The binder covered a patch of strands and loops on a secretion system C-terminal sorting domain-containing protein from Bacteroidota. Here the strands offered methionine and isoleucine side chains among lysine and arginine, and a loop presented two leucines side by side.

Target sequence: MKKLLLITFLLFFSFSFAQQNRERSIVVSKNEPTLTLSSVTAYPNPFRLTTRINFRSTKNQLIEFSLKNLLGKTVYLEQINGKIGYNTIPFNRANLTKGMYIYTLQTETEIISKRLIIR

The starting design was a helical minibinder of 94 residues: SPHYTAEEVLAMLEFIKILAQIMLKKDPNKKDLKALLSIAKTLESTDDKELLKELLKVAERLKKEAEKSKEDDAPYIAAIFKQVIPVAKSLISQ

The predicted pose of the binder on its target:
Amino acid sequence: MKKLLLITFLLFFSFSFAQQNRERSIVVSKNEPTLTLSSVTAYPNPFRLTTRINFRSTKNQLIEFSLKNLLGKTVYLEQINGKIGYNTIPFNRANLTKGMYIYTLQTETEIISKRLIIR
Amino acid sequence: SPHYTAEEVLAMLEFIKILAQIMLKKDPNKKDLKALLSIAKTLESTDDKELLKELLKVAERLKKEAEKSKEDDAPYIAAIFKQVIPVAKSLISQ
């Protein structure tokens, strides 16, 4: 327990800058009527080999697409040049095992997370 | 006896927090999901065995509920909580 407290404190401090940016993005999304990402879907989902992450964007912007497993390991990371209008990210399961993952689209102001299921 | 690093525990707490937020969008009044979200947020900053026991109870209920559900994603939800339960038990016993 005491080791966990010390490690948790150190990880929290190191993580706090990233959390602040993430919380700022969430606040902008929640408190402002102007969302930049919408209609975020993965189809097919569940999928066996390939899927597409689809979304709409109101601006040209960098978007970070990431996928995490239950233990929080980032198992995929890709920078996307998001365009105004409709966007698609092709995704191949590669060597990932079947199961539930969380994918995230992150901009300067927004974080959107959804489930991705590999069968 | 399994050993979980602090990084793994914090990552699991983040994963179940996000999962709870996603599931609450579909079922906003689900008490166990609200509890899961609150407990996970608190455990990120507080080492509390009573909260870990509450996490265990909520995870067991959500697992059993998912095992009975006919929803297409229910087996995957059940699998997540099957993995959370031994982590919580290990942390309680330390």
């Amino acid at each position: 327990m005491k080791k966990l407290l010390l490690i948790t404190f150190l990880l929290f401090f190191s993580f706090s800058f990233a959390q602040q940016n993430r919380e700022r993005s969430i606040v902008v999304s929640k408190n402002e009527p102007t969302l930049t990402l919408s209609s975020v879907t993965a189809y097919p989902n569940p999928f066996r080999l390939t899927t597409r992450i689809n979304f709409r964007s109101t601006k040209n912007q960098l978007i970070e697409f990431s996928l995490k497993n239950l233990l929080g390991k980032t198992v995929y990371l890709e920078q996307i040049n998001g365009k105004i209008g409709y966007n698609t990210i092709p995704f191949n399961r590669a060597n990932l095992t079947k199961g539930m993952y969380i994918y995230t689209l992150q901009t300067e102001t927004e974080i959107i997370s959804k489930r991705l299921i590999i069968r | 006896s399994p050993h979980y690093t602090a990084e793994e525990v914090l990552a699991m707490l983040e994963f179940i927090k996000i999962l709870a937020q996603i599931m609450l969008k579909k079922d906003p009044n689900k008490k166990d999901l609200k509890a899961l979200l609150s407990i996970a947020k608190t455990l990120e900053s507080t080492d509390d065995k009573e909260l870990l026991k509450e996490l265990l109870k909520v995870a067991e209920r959500l697992k059993k509920e998912a095992e009975k559900s006919k929803e297409d994603d229910a087996p995957y939800i059940a699998a997540i909580f099957k993995q959370v339960i031994p982590v919580a038990k290990s942390l309680i016993s330390q």

Every structure and binding outcome described here came from computation, and none was measured in an experiment.

At the start, binder helix 1 ran from the target's L70–G72 loop across I102 to R115, while helix 4 lay against target L70, M100, R115 and I117. Each trial made one or two substitutions in the parent sequence, meaning the best design up to that point, and was compared with it.

## Trial 1: F15Y+L91V

Within the binder, F15Y+L91V decreased predicted affinity for the target. F15, on helix 1, had rested against target N69, L70, Y101 and I102, whereas L91, on helix 4, had no lasting contact. The variant could not be placed reliably on the target. The added hydroxyl may have been awkward to bury, but its effect could not be separated from that of shortening L91.

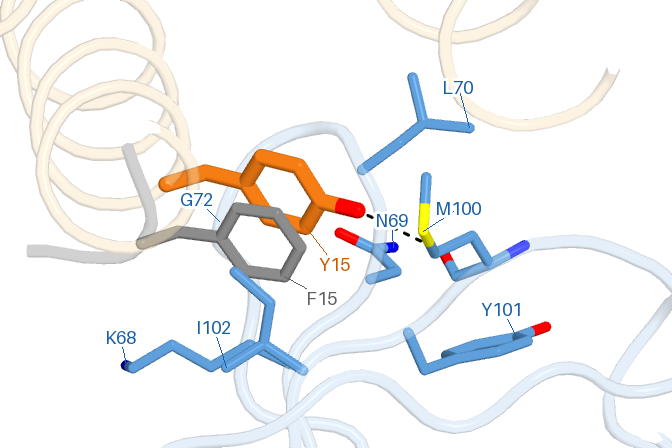
F15Y near target N69, L70, Y101 and I102, with the old side chain in gray, the new one in orange and target residues in blue. Only one of the repeated predictions is pictured each time, with dashes for its possible hydrogen bonds; a bond that most other predictions lack is treated as absent in the text.

## Trial 2: F15T

With F15T, predicted affinity fell far below that of the parent sequence, and no dependable binding arrangement emerged. Threonine is short and partly polar, so it probably could not fill the space that the phenyl ring had occupied between target L70 and I102.

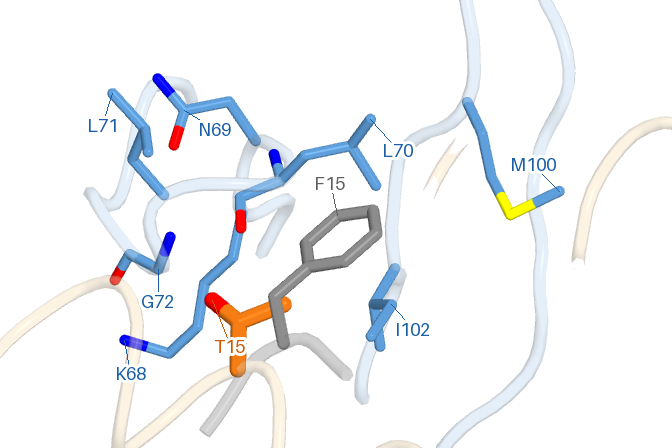
F15T beside target N69, L70, M100 and I102.

## Trial 3: I80Y

Following I80Y, the complex showed improved predicted binding. On helix 4, the tyrosine met the same target residues as the isoleucine had, L70 and M100, but the binder shifted. Its M12 gained contact with target L71 and its F15 with target K68 and G72, while its Y76 left target M100. The broader side chain may have seated helix 1 more snugly against the loop. I80Y was carried forward.

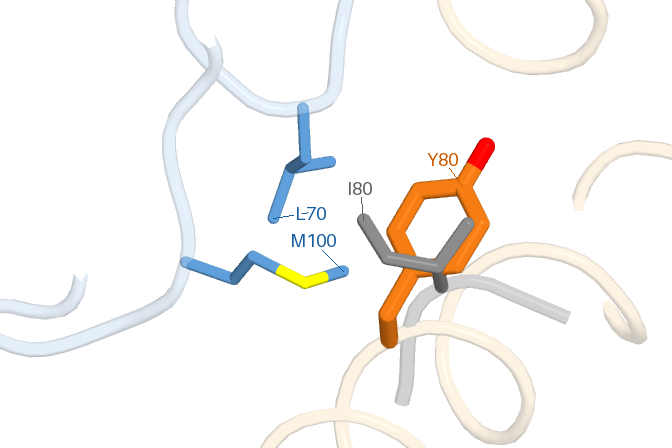
I80Y with target L70 and M100.

## Trial 4: M12D+I77D

M12D+I77D seemed to diminish modelled affinity. Binder M12 had lain against target L71, but D12 only grazed L70 and L71. Binder D77 formed a salt bridge with target R115, which I77 had hardly reached, yet the binder moved and its L19 and I22 lost their packing against that arginine. The new charge pair apparently did not repay the lost nonpolar contact.

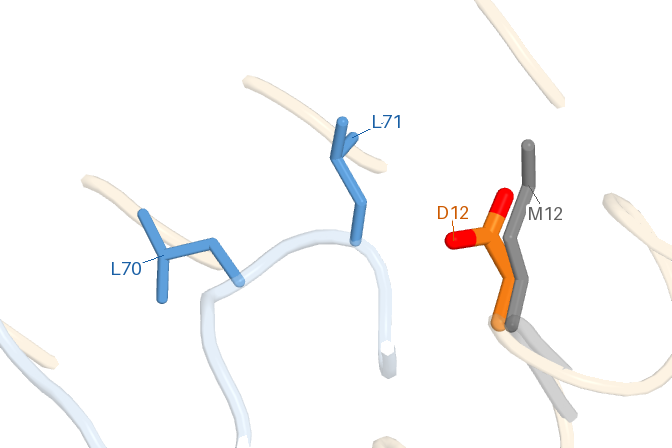
M12D near target L70 and L71, with the old binder laid onto the new pose.

## Trial 5: I22A+D32N

The I22A+D32N change sharply decreased the binder's predicted affinity and left its placement uncertain. I22, on helix 1, had covered target strand residues S113, K114 and R115, while D32, on helix 2, made no consistent contact. Trimming isoleucine to a methyl group was the likelier cause, though neither substitution was tested alone.

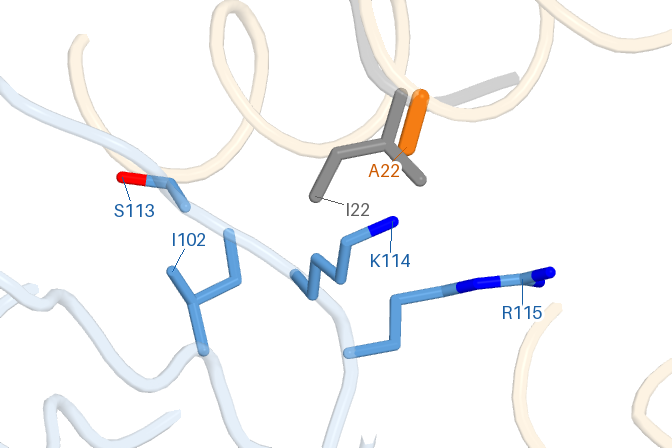
I22A near target I102, S113, K114 and R115, with the variant laid onto the earlier design's pose.

## Trial 6: F15L

Next came F15L. Relative to the parent sequence, computed affinity was greatly lowered, with no trustworthy model of the complex. Binder F15 had touched target K68, N69, L70, G72, Y101 and I102. Leucine kept the position hydrophobic, which suggested that this site also needed the reach and flat face of a ring.

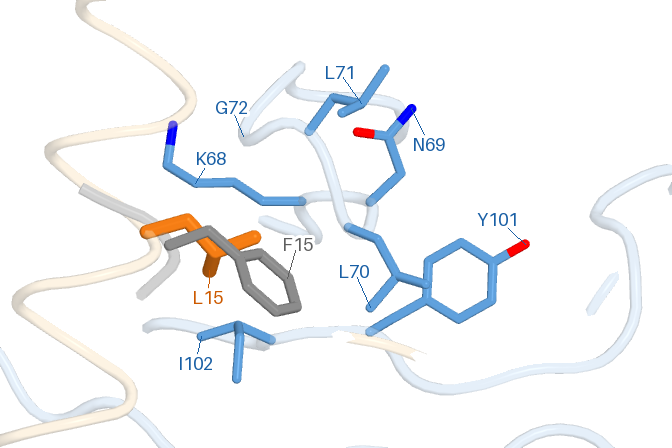
F15L among target K68, N69, L70, Y101 and I102.

## Trial 7: A6L+A11I

Following A6L+A11I, predicted binding was severely impaired, and the binder found no convincing position. Both alanines sat on helix 1, A6 against target M1 and A11 against target G72. Contact with a glycine means a close approach to the backbone, so a branched isoleucine may not have fitted, although the larger residue at position 6 could also have contributed.

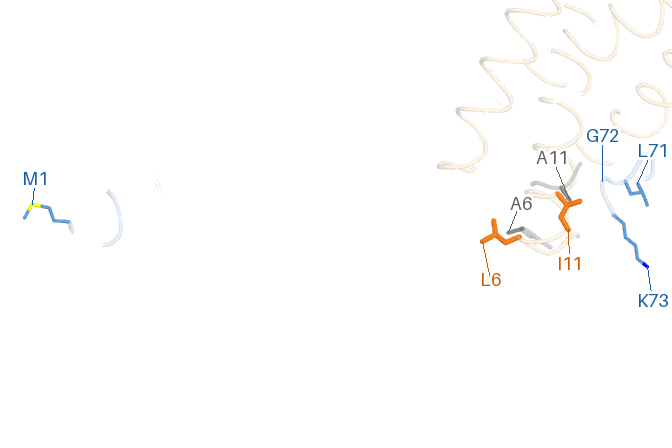
A6L+A11I with target M1, L71, G72 and K73.

## Trial 8: D73L+Y76R

D73L+Y76R appeared to diminish predicted affinity greatly. On helix 4, D73 had formed a salt bridge with target R115, and Y76 had leaned on target G99 and I117. No reliable complex was obtained for the variant. Removing an acid and adding a base made the binder more positive, plausibly a poor match for target R115 and R119.

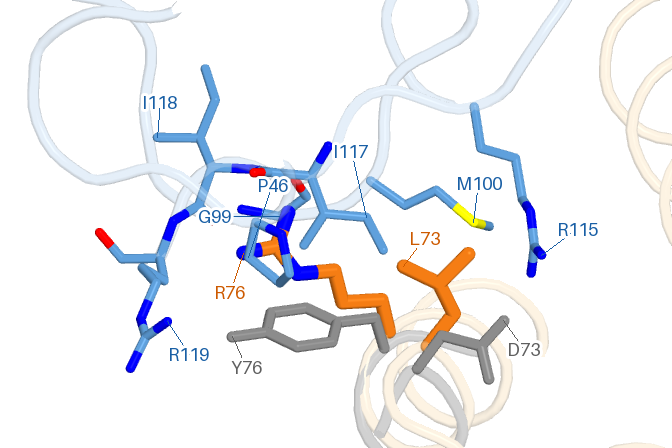
D73L+Y76R near target G99, R115, I117 and R119, with the variant laid onto the earlier design's pose.

## Trial 9: I18Q

Within helix 1, I18Q decreased the binder's expected affinity. Glutamine still touched target I102, and binder I22 gained contact with it too, so lost contacts did not explain the result. A polar amide was perhaps a poorer partner than isoleucine for that hydrocarbon side chain.

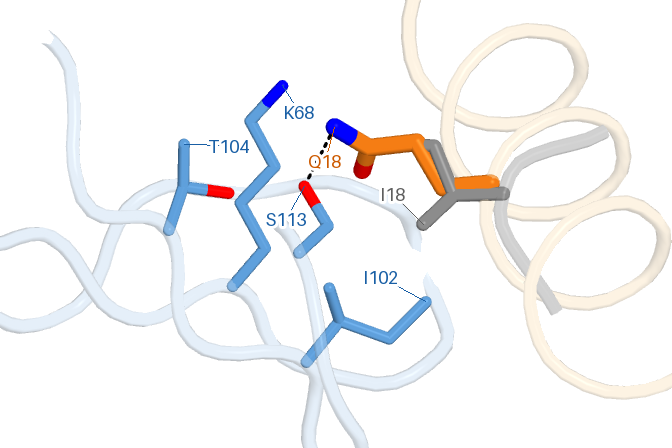
I18Q beside target K68, I102, T104 and S113.

## Trial 10: Y80H

With Y80H, predicted affinity dropped far below the parent sequence's, and the bound arrangement became uncertain. Binder Y80 had covered target L70 and M100. Both isoleucine and tyrosine had packed there, so histidine was probably too polar for this greasy pair, despite having a ring.

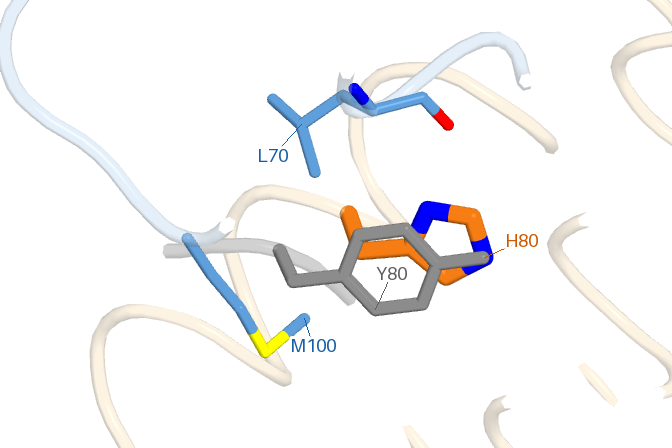
Y80H with target L70 and M100.

## Trial 11: L43F

Following L43F, the complex showed weaker computed binding. Neither side chain at this helix 2 position made lasting contact with the target, and binder F15 actually gained contact with target M100. The contacts did not account for the decline, though extra bulk might have disturbed the binder's own packing.

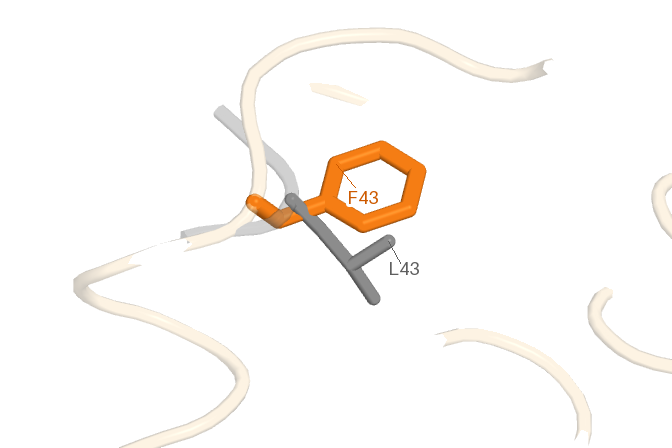
L43F in the binder, with no target residue close enough to be drawn.

## Trial 12: K26E

K26E seemed to enhance predicted affinity by a large margin. This helix 1 lysine had no stable target contact in the parent sequence, and in the starting design it had sat near the like charge of target R115. Glutamate formed a salt bridge with that arginine, probably turning a repulsion into an attraction while leaving the surrounding packing in place. K26E joined I80Y in the parent sequence.

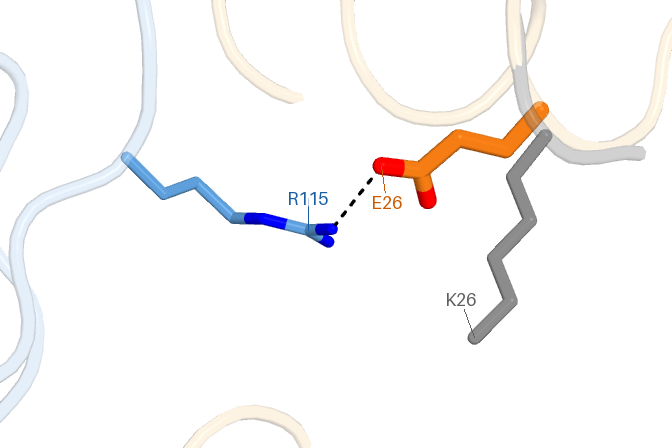
K26E with target R115.

## Trial 13: I22A+S90F

The I22A+S90F change greatly decreased the binder's modelled affinity and gave no credible bound structure. Binder S90, on helix 4, had not engaged the target steadily, whereas I22 had lain along target S113, K114 and R115. A second large loss involving I22A, with a different companion, strengthened the inference that bulk mattered at position 22.

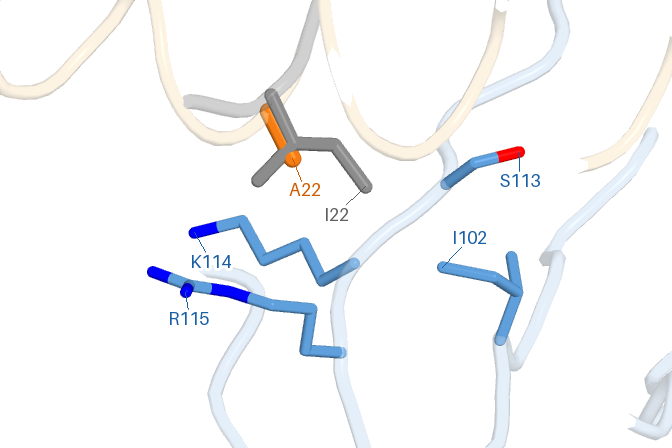
I22A beside target I102, S113, K114 and R115.

## Trial 14: Y76A+Q83F

Next came Y76A+Q83F, both on helix 4. Relative to the parent sequence, predicted affinity was raised. Y76 had touched target I117 and R119, and alanine kept only I117. Q83 had met target L70, while phenylalanine reached both L70 and L71. Binder F15 also gained target M100. Covering the two leucines with a nonpolar ring was a plausible benefit, though the substitutions were not tested separately. Both were carried forward.

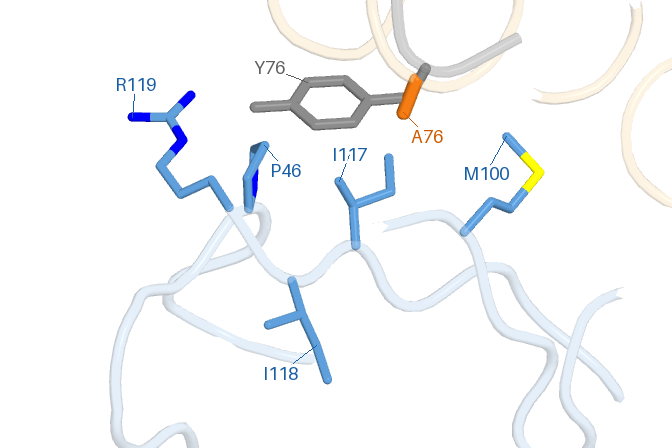
Y76A near target P46, M100, I117 and R119.

## Trial 15: F83V

Following F83V, the complex showed much poorer predicted binding. Valine kept contact with target L70 but lost L71, and binder F15 lost target M100. A small hydrophobic side chain was apparently too short to span the leucine pair as phenylalanine had.

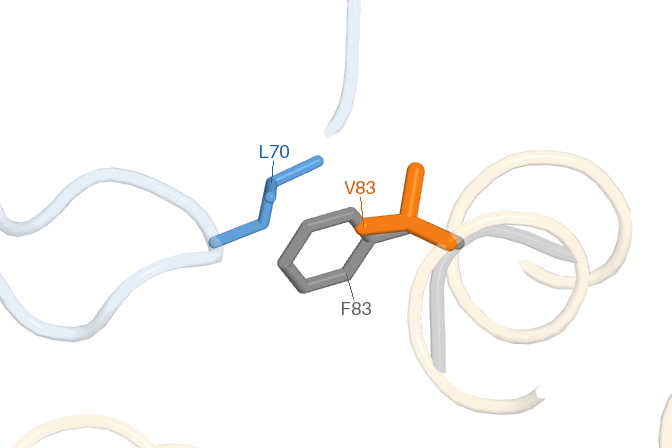
F83V beside target L70, with the old binder laid onto the new pose.

## Trial 16: D73G

D73G seemed to leave computed affinity about intact. The salt bridge from binder D73 to target R115 disappeared, glycine only brushed target P46 and I117, and the binder shifted. With binder E26 available to pair with R115, a second acid may have been dispensable. The parent sequence kept D73.

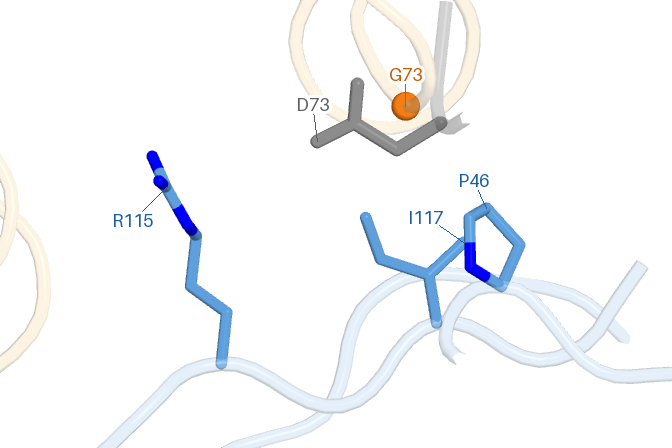
D73G near target P46, R115 and I117.

## Trial 17: F15Y

Within the binder, F15Y alone did not appreciably alter predicted affinity. Tyrosine retained target N69, L70 and I102, added G72, and gave up packing against K68, M100 and Y101. It formed a hydrogen bond to the backbone of target M100, while binder I77 lost contact with that residue. The bond may have offset the lost packing. The decline in trial 1 could therefore have reflected L91V or the earlier parent sequence. F15 was retained.

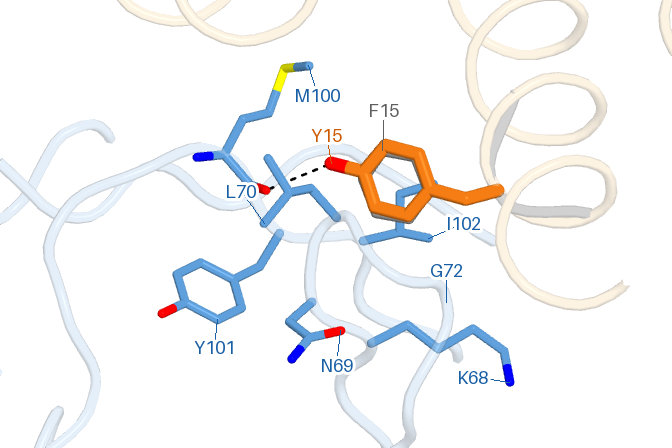
F15Y among target N69, L70, G72, M100 and I102, with the old binder laid onto the new pose.

## Trial 18: F15T

With F15T, expected affinity was greatly lowered relative to the parent sequence, and the binder again could not be positioned with confidence. Its F15 had bridged target K68–L70 and M100–I102. The gains made elsewhere since trial 2 evidently could not make up for removing that ring.

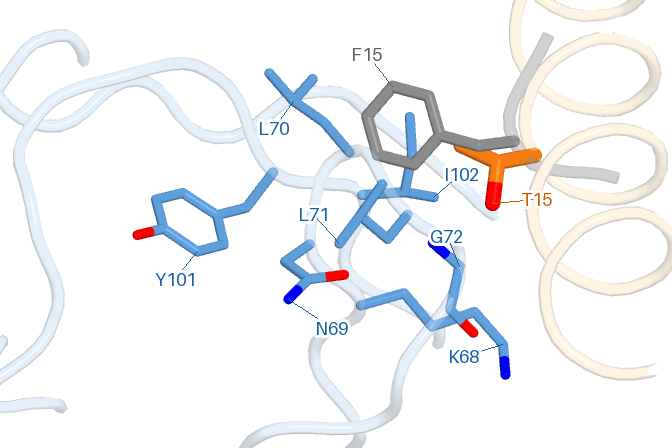
F15T beside target K68, N69, L70, Y101 and I102.

## The best design

The top-ranked design carried K26E+Y76A+I80Y+Q83F and was predicted to bind far better than the start, with a confidently modelled interface.

Its sequence: SPHYTAEEVLAMLEFIKILAQIMLKEDPNKKDLKALLSIAKTLESTDDKELLKELLKVAERLKKEAEKSKEDDAPAIAAYFKFVIPVAKSLISQ

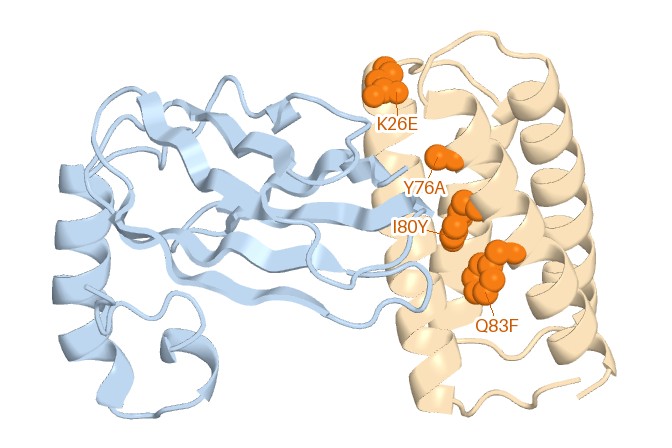
The whole final complex, with the target in pale blue, the binder in pale orange and the side chains that differ from the start as orange spheres.

## What this target wants

On binder helix 1, the predictions favored an aromatic ring at position 15, between target L70 and I102. Phenylalanine served throughout and tyrosine matched it in the final background, while leucine and threonine fared badly. They also favored isoleucine at 18 against target I102 and glutamate at 26 opposite target R115. Paired substitutions suggested, less firmly, keeping position 11 small, 12 nonpolar, and 22 bulky and hydrophobic.

On helix 4, the predictions favored tyrosine at 80 against target L70 and phenylalanine at 83 across L70 and L71. Alanine sufficed at binder position 76 alongside F83, and the acid at 73 could be spared in a design carrying E26.

The changes to avoid, by these predictions, were shrinking the rings at binder positions 15 and 83, putting strongly polar side chains against the target's leucines and isoleucines, adding positive charge near its arginines, and gaining a salt bridge at the expense of nonpolar packing.